# Mutating a minibinder against a winged helix DNA-binding protein

The starting design is a 64-residue minibinder that lays two helices against its target, a winged helix DNA-binding protein from an Armatimonadota bacterium. All structures and effects on binding here are computed, not measured.

Target sequence: MSQSPDKMEITGWQLVEGVWGFLNVVFDHACPVLDKHGLHQKSLVLLALLNVADTAQELARLLRTPSSSLSYLLKEMEEKGLIERTIDARDKRKFRFVRTPKGDAAHEAGRDAINAAVAERFAALSDDEQRTLKAALPLLHRLQ

Starting design: SRLDRPLTIAERFARASFQYSDEFDRLAASGIPNGGEKQRRLRYLAFMALLNLMLAILAFVFTE

This is the structural model for those sequences.
């Protein structure tokens, strides 16, 4: 029987190991759905962030990434039909990106797959265990 | 502009997820030889990218 000190302590390794295992289960479930829709992590996130910034320059500034690197991602997403570019009505030399109906469906499917995987894992817990995890969520906000 | 408003909590998590994933891709594509230090950094970046993505999705659900 392994014993901790008199007070129960969670080492950083135990916390990371537990969270990492949960993440792997969630994303093993979600990845096939993402792949089916031509998504990967960056493209799923970028679809969501188009609500905040919809030009390459604005996105590059928001994300602190070179415009050239971002342009490759945007081109990939455009080629997959997830987004399309439109000419800016105020400045005809600029393009703005919008999600297509296919892009909206892909974003929703990816988000729903992650939510479903999380909900499935939570449902395997007792009510007391679920309550404990929900009480911890505000603490996670405080750590960030 | 859309940048005039504060980001929502979900949007902040989404941005963080992108930034960690972008750093992961840059490190993975670098000429730095694969070694213990590089592999630990890649695992950390992958962990943080996935964690923030999950938190972004959950934050959206909990704010509905």

On binder helix 1, Phe18 sits among the target's Lys42, Val45, Leu63 and Leu73, while Asp22 and Asp25 form salt bridges with that lysine. On helix 2, Phe47, Leu50 and Met54 cover a hydrophobic patch around the target's Trp20, Leu23 and Phe27.

Each variant is made from the incumbent, the best design so far. Residues belong to the binder unless marked as the target's.

## 1. Positions 14, 18 and 58

This variant has lysine in place of Ala14, tryptophan in place of Phe18 and methionine in place of Leu58. Phe18 fills its pocket, while Ala14 and Leu58 touch target Leu49 and Val118, respectively.

It is predicted to bind far worse and cannot be placed reliably. Larger side chains at 14 and 18 may crowd the interface.

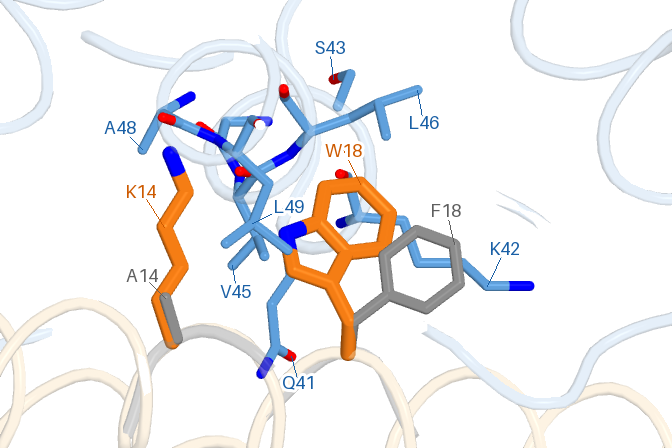
Trp18 and Lys14 (orange) overlay the old side chains (gray) in the earlier pose, near target Lys42, Val45 and Leu49 (blue). Only one of the repeated predictions is pictured each time, with dashes for its possible hydrogen bonds; a bond that most other predictions lack is treated as absent in the text.

## 2. Positions 11, 18 and 50

The mutations are aspartate in place of Glu11, glycine in place of Phe18 and asparagine in place of Leu50. Outside the Phe18 pocket, Glu11 meets target Val52, and Leu50 meets target Trp20 and Phe27.

The variant ranks far lower, with no dependable pose. Glycine probably leaves the pocket empty, and asparagine brings a polar group to an aromatic surface.

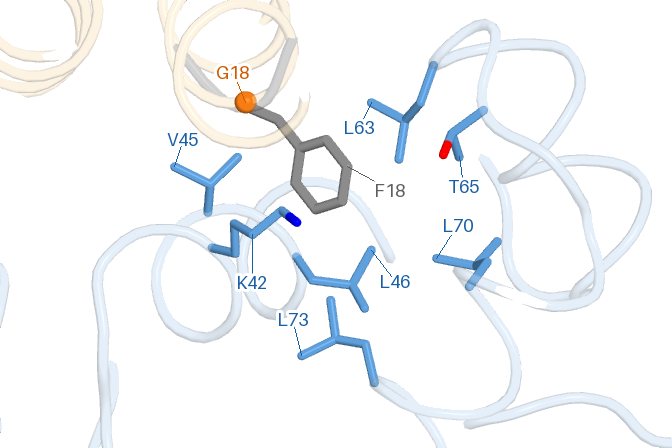
Gly18 is overlaid on the earlier pose among target Lys42, Val45, Leu63 and Leu73.

## 3. Positions 51 and 55

Valine goes in place of Leu51, which grazes target Val19 and Leu23, and tyrosine in place of Leu55, which grazes target Gln144.

This is expected to be a much weaker binder. Both new residues make only faint contact, while Leu53 loses target Ile114 and Met54 trades target Phe22 and Val118 for target Val26. These peripheral changes seem to disturb how helix 2 seats.

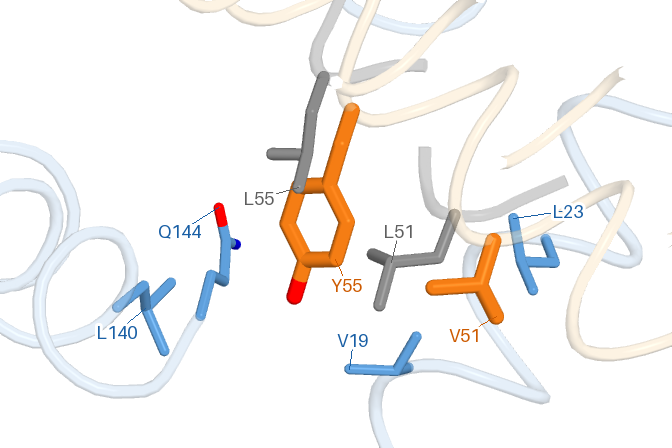
Tyr55 and Val51 appear with target Val19, Leu23, Leu140 and Gln144.

## 4. Positions 1, 47 and 60

Here asparagine stands in place of Ser1, valine in place of Phe47 and tryptophan in place of Phe60. Ser1 has no lasting contact, Phe47 covers target Val19, Trp20 and Leu23, and Phe60 rests on target Arg111.

The set is predicted to be tolerated, and the starting design remains the incumbent. Val47 keeps only target Trp20, while Trp60 reaches target Ala48, so gains and losses may cancel.

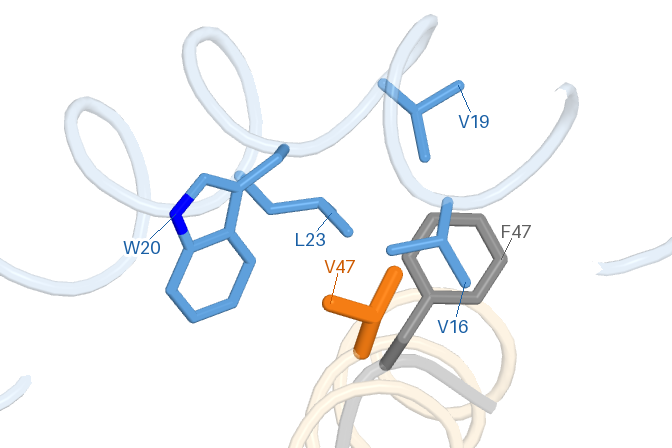
Val47 is shown with target Val16, Val19, Trp20 and Leu23.

## 5. Positions 20, 49 and 62

The variant carries phenylalanine in place of Tyr20, glycine in place of Ala49 and tyrosine in place of Phe62. Tyr20 has no regular partner, the Ala49 backbone hydrogen-bonds to target Gln41, and Phe62 lies against target Leu137.

It is predicted to bind better and becomes the incumbent. Gly49 keeps the hydrogen bond, Phe20 stays unengaged and Tyr62 only brushes target Lys134. The benefit may be indirect, since helix 1 adds packing against target Gln41, Leu63 and Thr65, but no single mutation can be credited.

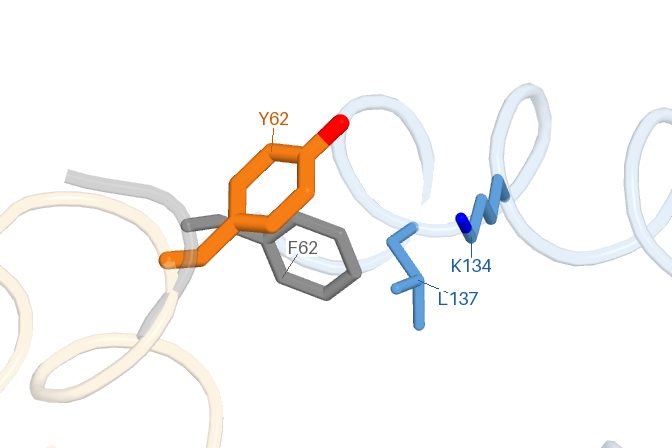
Tyr62 in place of phenylalanine appears with target Lys134 and Leu137.

## 6. Positions 11, 58 and 62

Lysine comes in place of Glu11, methionine in place of Leu58 and phenylalanine in place of Tyr62. Glu11 contacts target Leu49 and Val52, Leu58 contacts target Val118, and Tyr62 skims target Lys134.

The combination is computed to be strongly unfavorable, and its pose is uncertain. Since the starting design accommodates Phe62, suspicion falls on the other mutations.

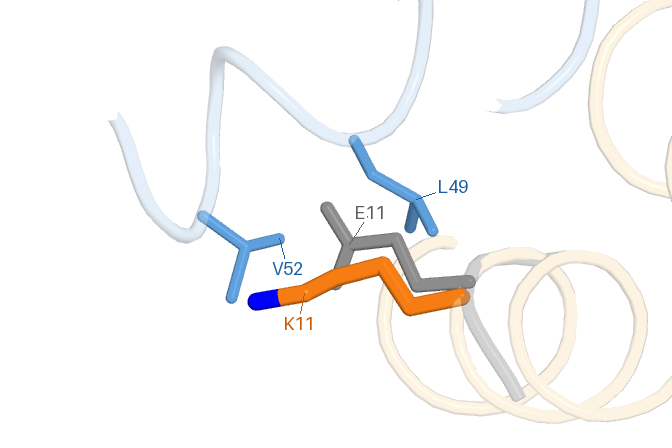
Lys11 is overlaid on the earlier pose beside target Leu49 and Val52.

## 7. Positions 18, 49 and 55

This variant puts leucine in place of Phe18, alanine in place of Gly49 and lysine in place of Leu55. The old residues respectively fill the pocket, bond to target Gln41 and touch target Leu140.

It ranks far lower and finds no clear placement. Leucine may underfill the pocket, and lysine puts charge at a hydrophobic contact.

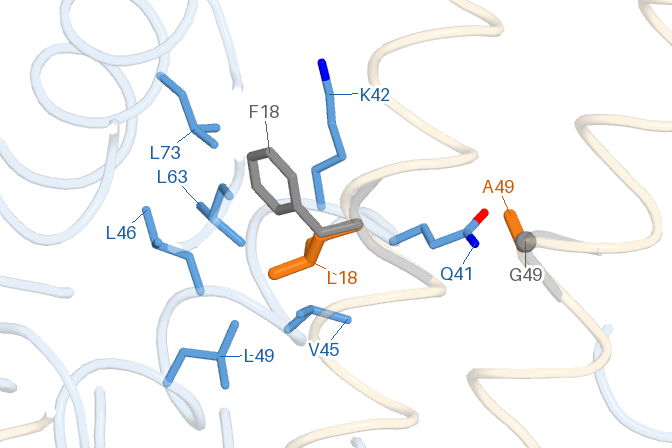
Leu18 and Ala49 are overlaid on the earlier pose near target Gln41, Val45 and Leu63.

## 8. Positions 11, 50 and 54

Arginine stands in place of Glu11, and isoleucine in place of both Leu50 and Met54. Glu11 touches target Leu49 and Val52, while the other two cover target Trp20, Phe22, Leu23, Phe27 and Val118.

A much weaker binder is expected, with no trustworthy contacts to explain why. Isoleucine branches near the backbone and may fit the patch poorly, or the charge reversal may be responsible.

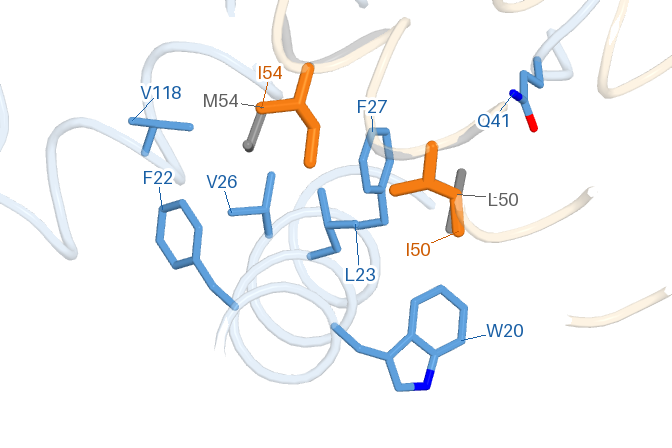
Ile50 and Ile54 are overlaid on the earlier pose by target Trp20, Leu23 and Phe27.

## 9. Positions 15, 18 and 25

The mutations are isoleucine in place of Arg15, histidine in place of Phe18 and arginine in place of Asp25. Flanking the pocket-bound Phe18, Arg15 leans on target Leu62 and Asp25 pairs with target Lys42.

They are predicted to be severely damaging, leaving the pose unresolved. Histidine is probably too polar for the pocket, and Arg25 could repel the target lysine.

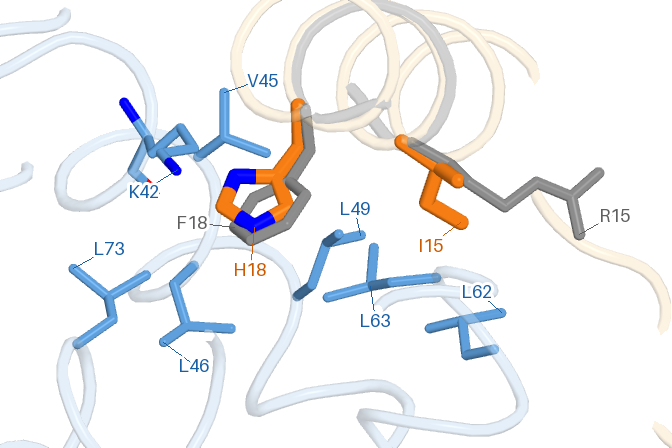
His18 and Ile15 are overlaid on the earlier pose near target Val45, Leu62 and Leu63.

## 10. Positions 15 and 51

Proline goes in place of Arg15, which contacts target Leu62, and lysine in place of Leu51, which skims target Val19 and Leu23.

The variant is predicted to bind far worse and has no reliable pose. Proline likely disrupts helix 1, although charge beside the hydrophobic patch could also matter.

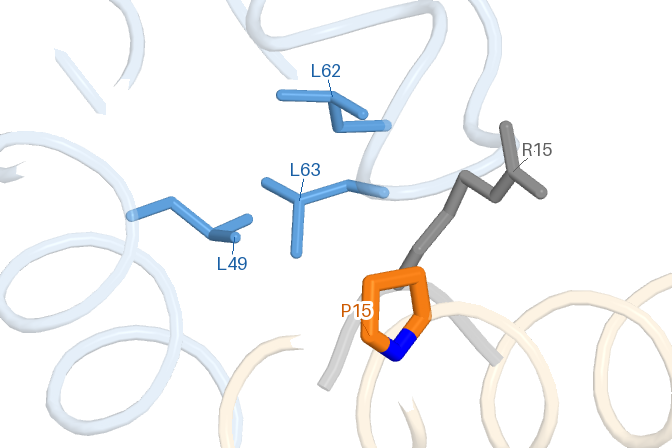
Pro15 is shown with target Leu49, Leu62 and Leu63.

## 11. Positions 54 and 64

Here arginine stands in place of Met54, which touches target Phe22, Leu23, Phe27 and Val118, and glutamine in place of Glu64, which has no steady partner.

The pair is computed to be favorable and gives the new incumbent. In a shifted pose, Arg54 lies along target Trp20, Leu23 and Phe27 and hydrogen-bonds to target Asn24. Gln64 bonds to the backbone of target Ala48 and makes a backbone hydrogen bond with target Arg111. Arginine plausibly suits this site because its long stem covers hydrophobic surface while its tip reaches a polar partner, though either mutation could drive the gain.

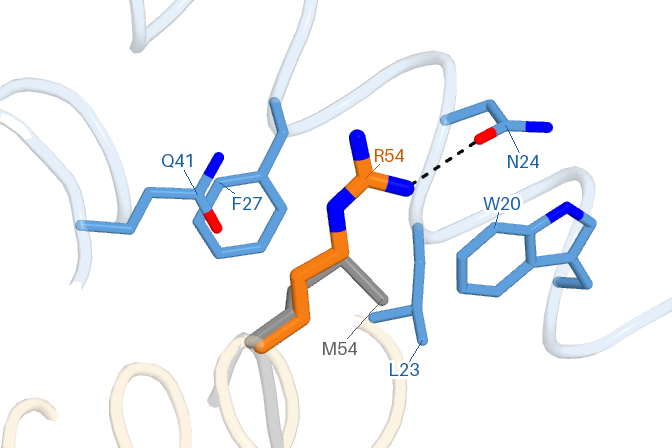
Arg54 appears with target Trp20, Leu23, Asn24 and Phe27, with the old binder overlaid.

## 12. Positions 47 and 50

This variant has histidine in place of Phe47 and phenylalanine in place of Leu50. Both old residues rest against target Trp20.

It ranks lower than the incumbent. Neither new residue holds a steady contact, and Arg54 also leaves target Trp20. Uncovering that ring is the likely cost.

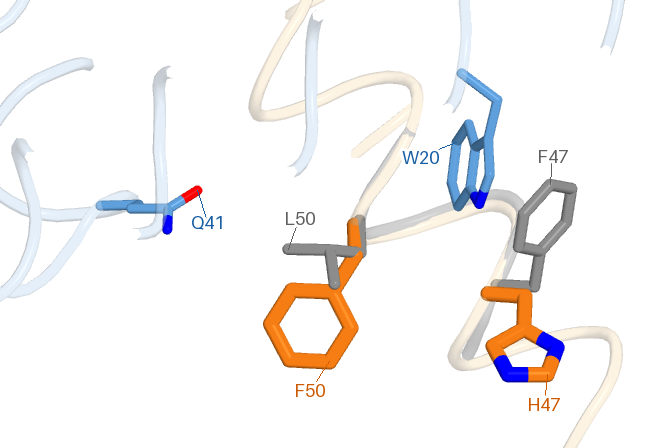
Phe50 and His47 are shown with target Trp20 and Gln41.

## 13. Positions 54, 56 and 57

Methionine comes in place of Arg54, phenylalanine in place of Ala56 and glycine in place of Ile57. Arg54 spans the patch and target Asn24, Ala56 grazes target Val45, and Ile57 nestles among target Phe27, Gln41, Leu44, Val45 and Ile114.

This is expected to be a weaker binder. The pose shifts, Met54 resumes its earlier contacts, and Phe56 meets target Val45, Ala48 and Arg111. Gly57 makes only a backbone hydrogen bond to target Asn115. These gains apparently do not repay losing the isoleucine's packing and the arginine's hydrogen bond.

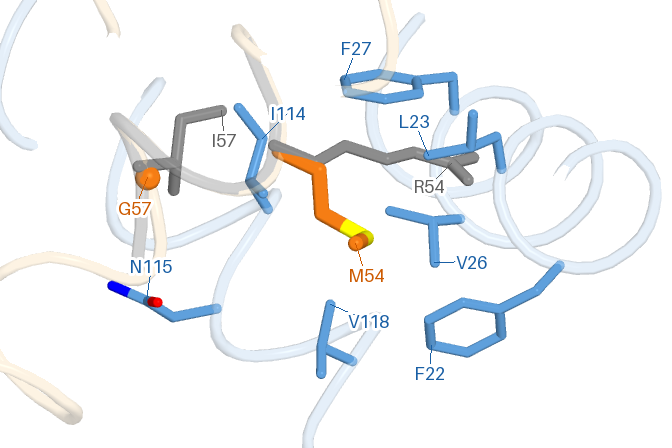
Met54 and Gly57 appear with target Phe27, Ile114 and Asn115, with the old binder overlaid.

## 14. Positions 19 and 50

Valine goes in place of Gln19, which contacts target Arg64, and tryptophan in place of Leu50, which contacts target Trp20.

The variant ranks about level, so the incumbent stays. Val19 makes only light contact, while Trp50 keeps target Trp20 and adds target Gln41. Bulk at position 50 is therefore unlikely to explain variant 12 by itself.

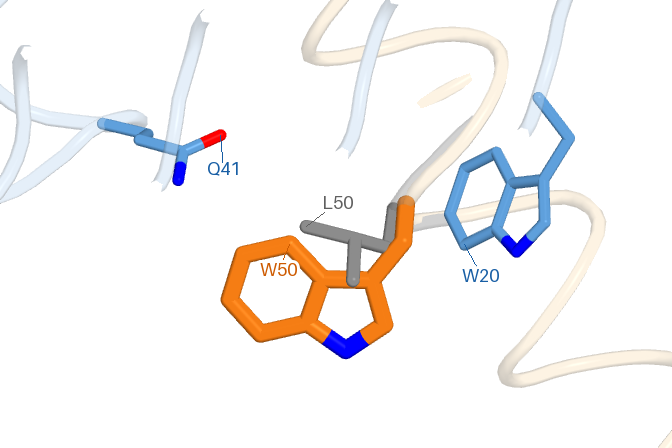
Trp50 is shown with target Trp20 and Gln41.

## 15. Positions 11, 19 and 62

The mutations are leucine in place of Glu11, threonine in place of Gln19 and glutamine in place of Tyr62. The old residues touch target Leu62, Arg64 and Asn115, respectively, the last with a hydrogen bond.

Together they are predicted to be very damaging. Leu11 keeps its contact, but Thr19 and Gln62 merely brush their partners. The pose shifts, and Arg2 loses target Val52 and Asp54, suggesting that both ends of the binder loosen.

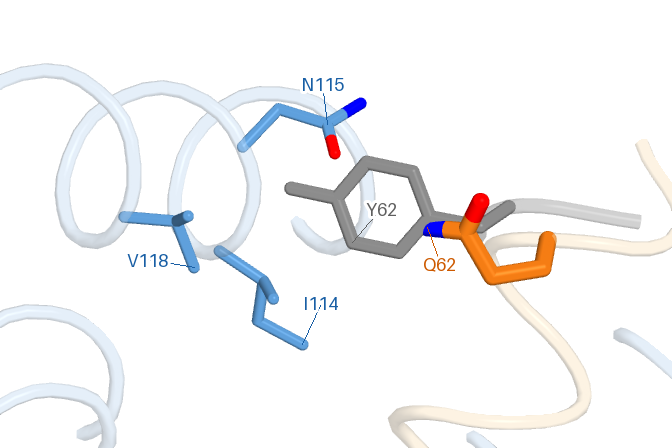
Gln62 appears with target Ile114, Asn115 and Val118.

## 16. Positions 2 and 5

Isoleucine stands in place of Arg2, and tryptophan in place of Arg5. Arg2 forms salt bridges with target Asp54 and Glu58 and bonds to the backbone of target Val52, though it lies near the like-charged target Arg96. Arg5 just reaches target Val52.

The variant is predicted to bind worse. Ile2 rests against target Glu58 and Leu62, and Trp5 has no lasting contact. Plain packing seems a poor substitute for the polar network.

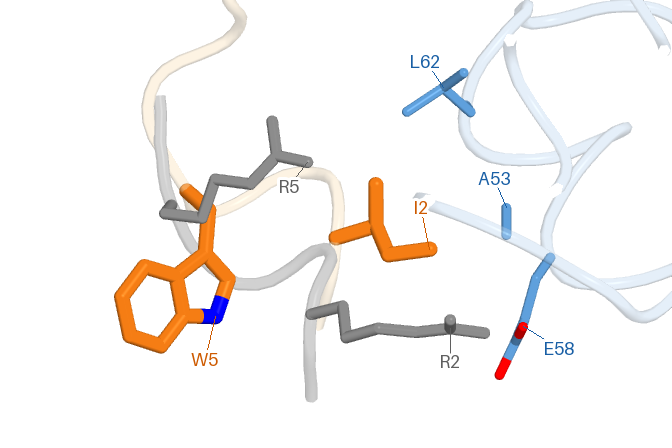
Ile2 and Trp5 appear with target Ala53, Glu58 and Leu62, with the old binder overlaid.

## The resulting design

Variant 11 is the best overall, carrying Phe20, Gly49 and Tyr62 from variant 5 along with Arg54 and Gln64. It is predicted to bind far better than the start, with a confidently modelled interface.

Final sequence: SRLDRPLTIAERFARASFQFSDEFDRLAASGIPNGGEKQRRLRYLAFMGLLNLRLAILAFVYTQ

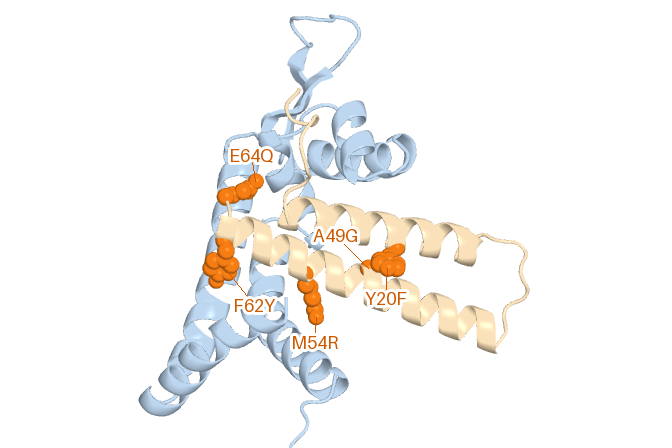
The final complex shows the target in pale blue, the binder in pale orange and the mutated side chains as orange spheres.

## What this target wants

Because mutations come in groups, preferences at single positions are inferences. On helix 1, the predictions favor phenylalanine at 18, in the pocket beside target Leu63 and Leu73. Every variant that replaces Phe18, Glu11 or Arg15 ranks far lower.

On helix 2, they favor hydrophobic side chains at 47 and 50 that stay on target Trp20, and aliphatic packing from Leu53 and Ile57. Polar anchors complete the modelled interface: Arg54 to target Asn24, Tyr62 to target Asn115, Gln64 to target Ala48, and Arg2 to target Asp54 and Glu58.

The predictions argue against proline in helix 1, lysine at 51 or 55, glycine at 18 or 57, and trading the salt bridges of Arg2 for hydrophobic contact.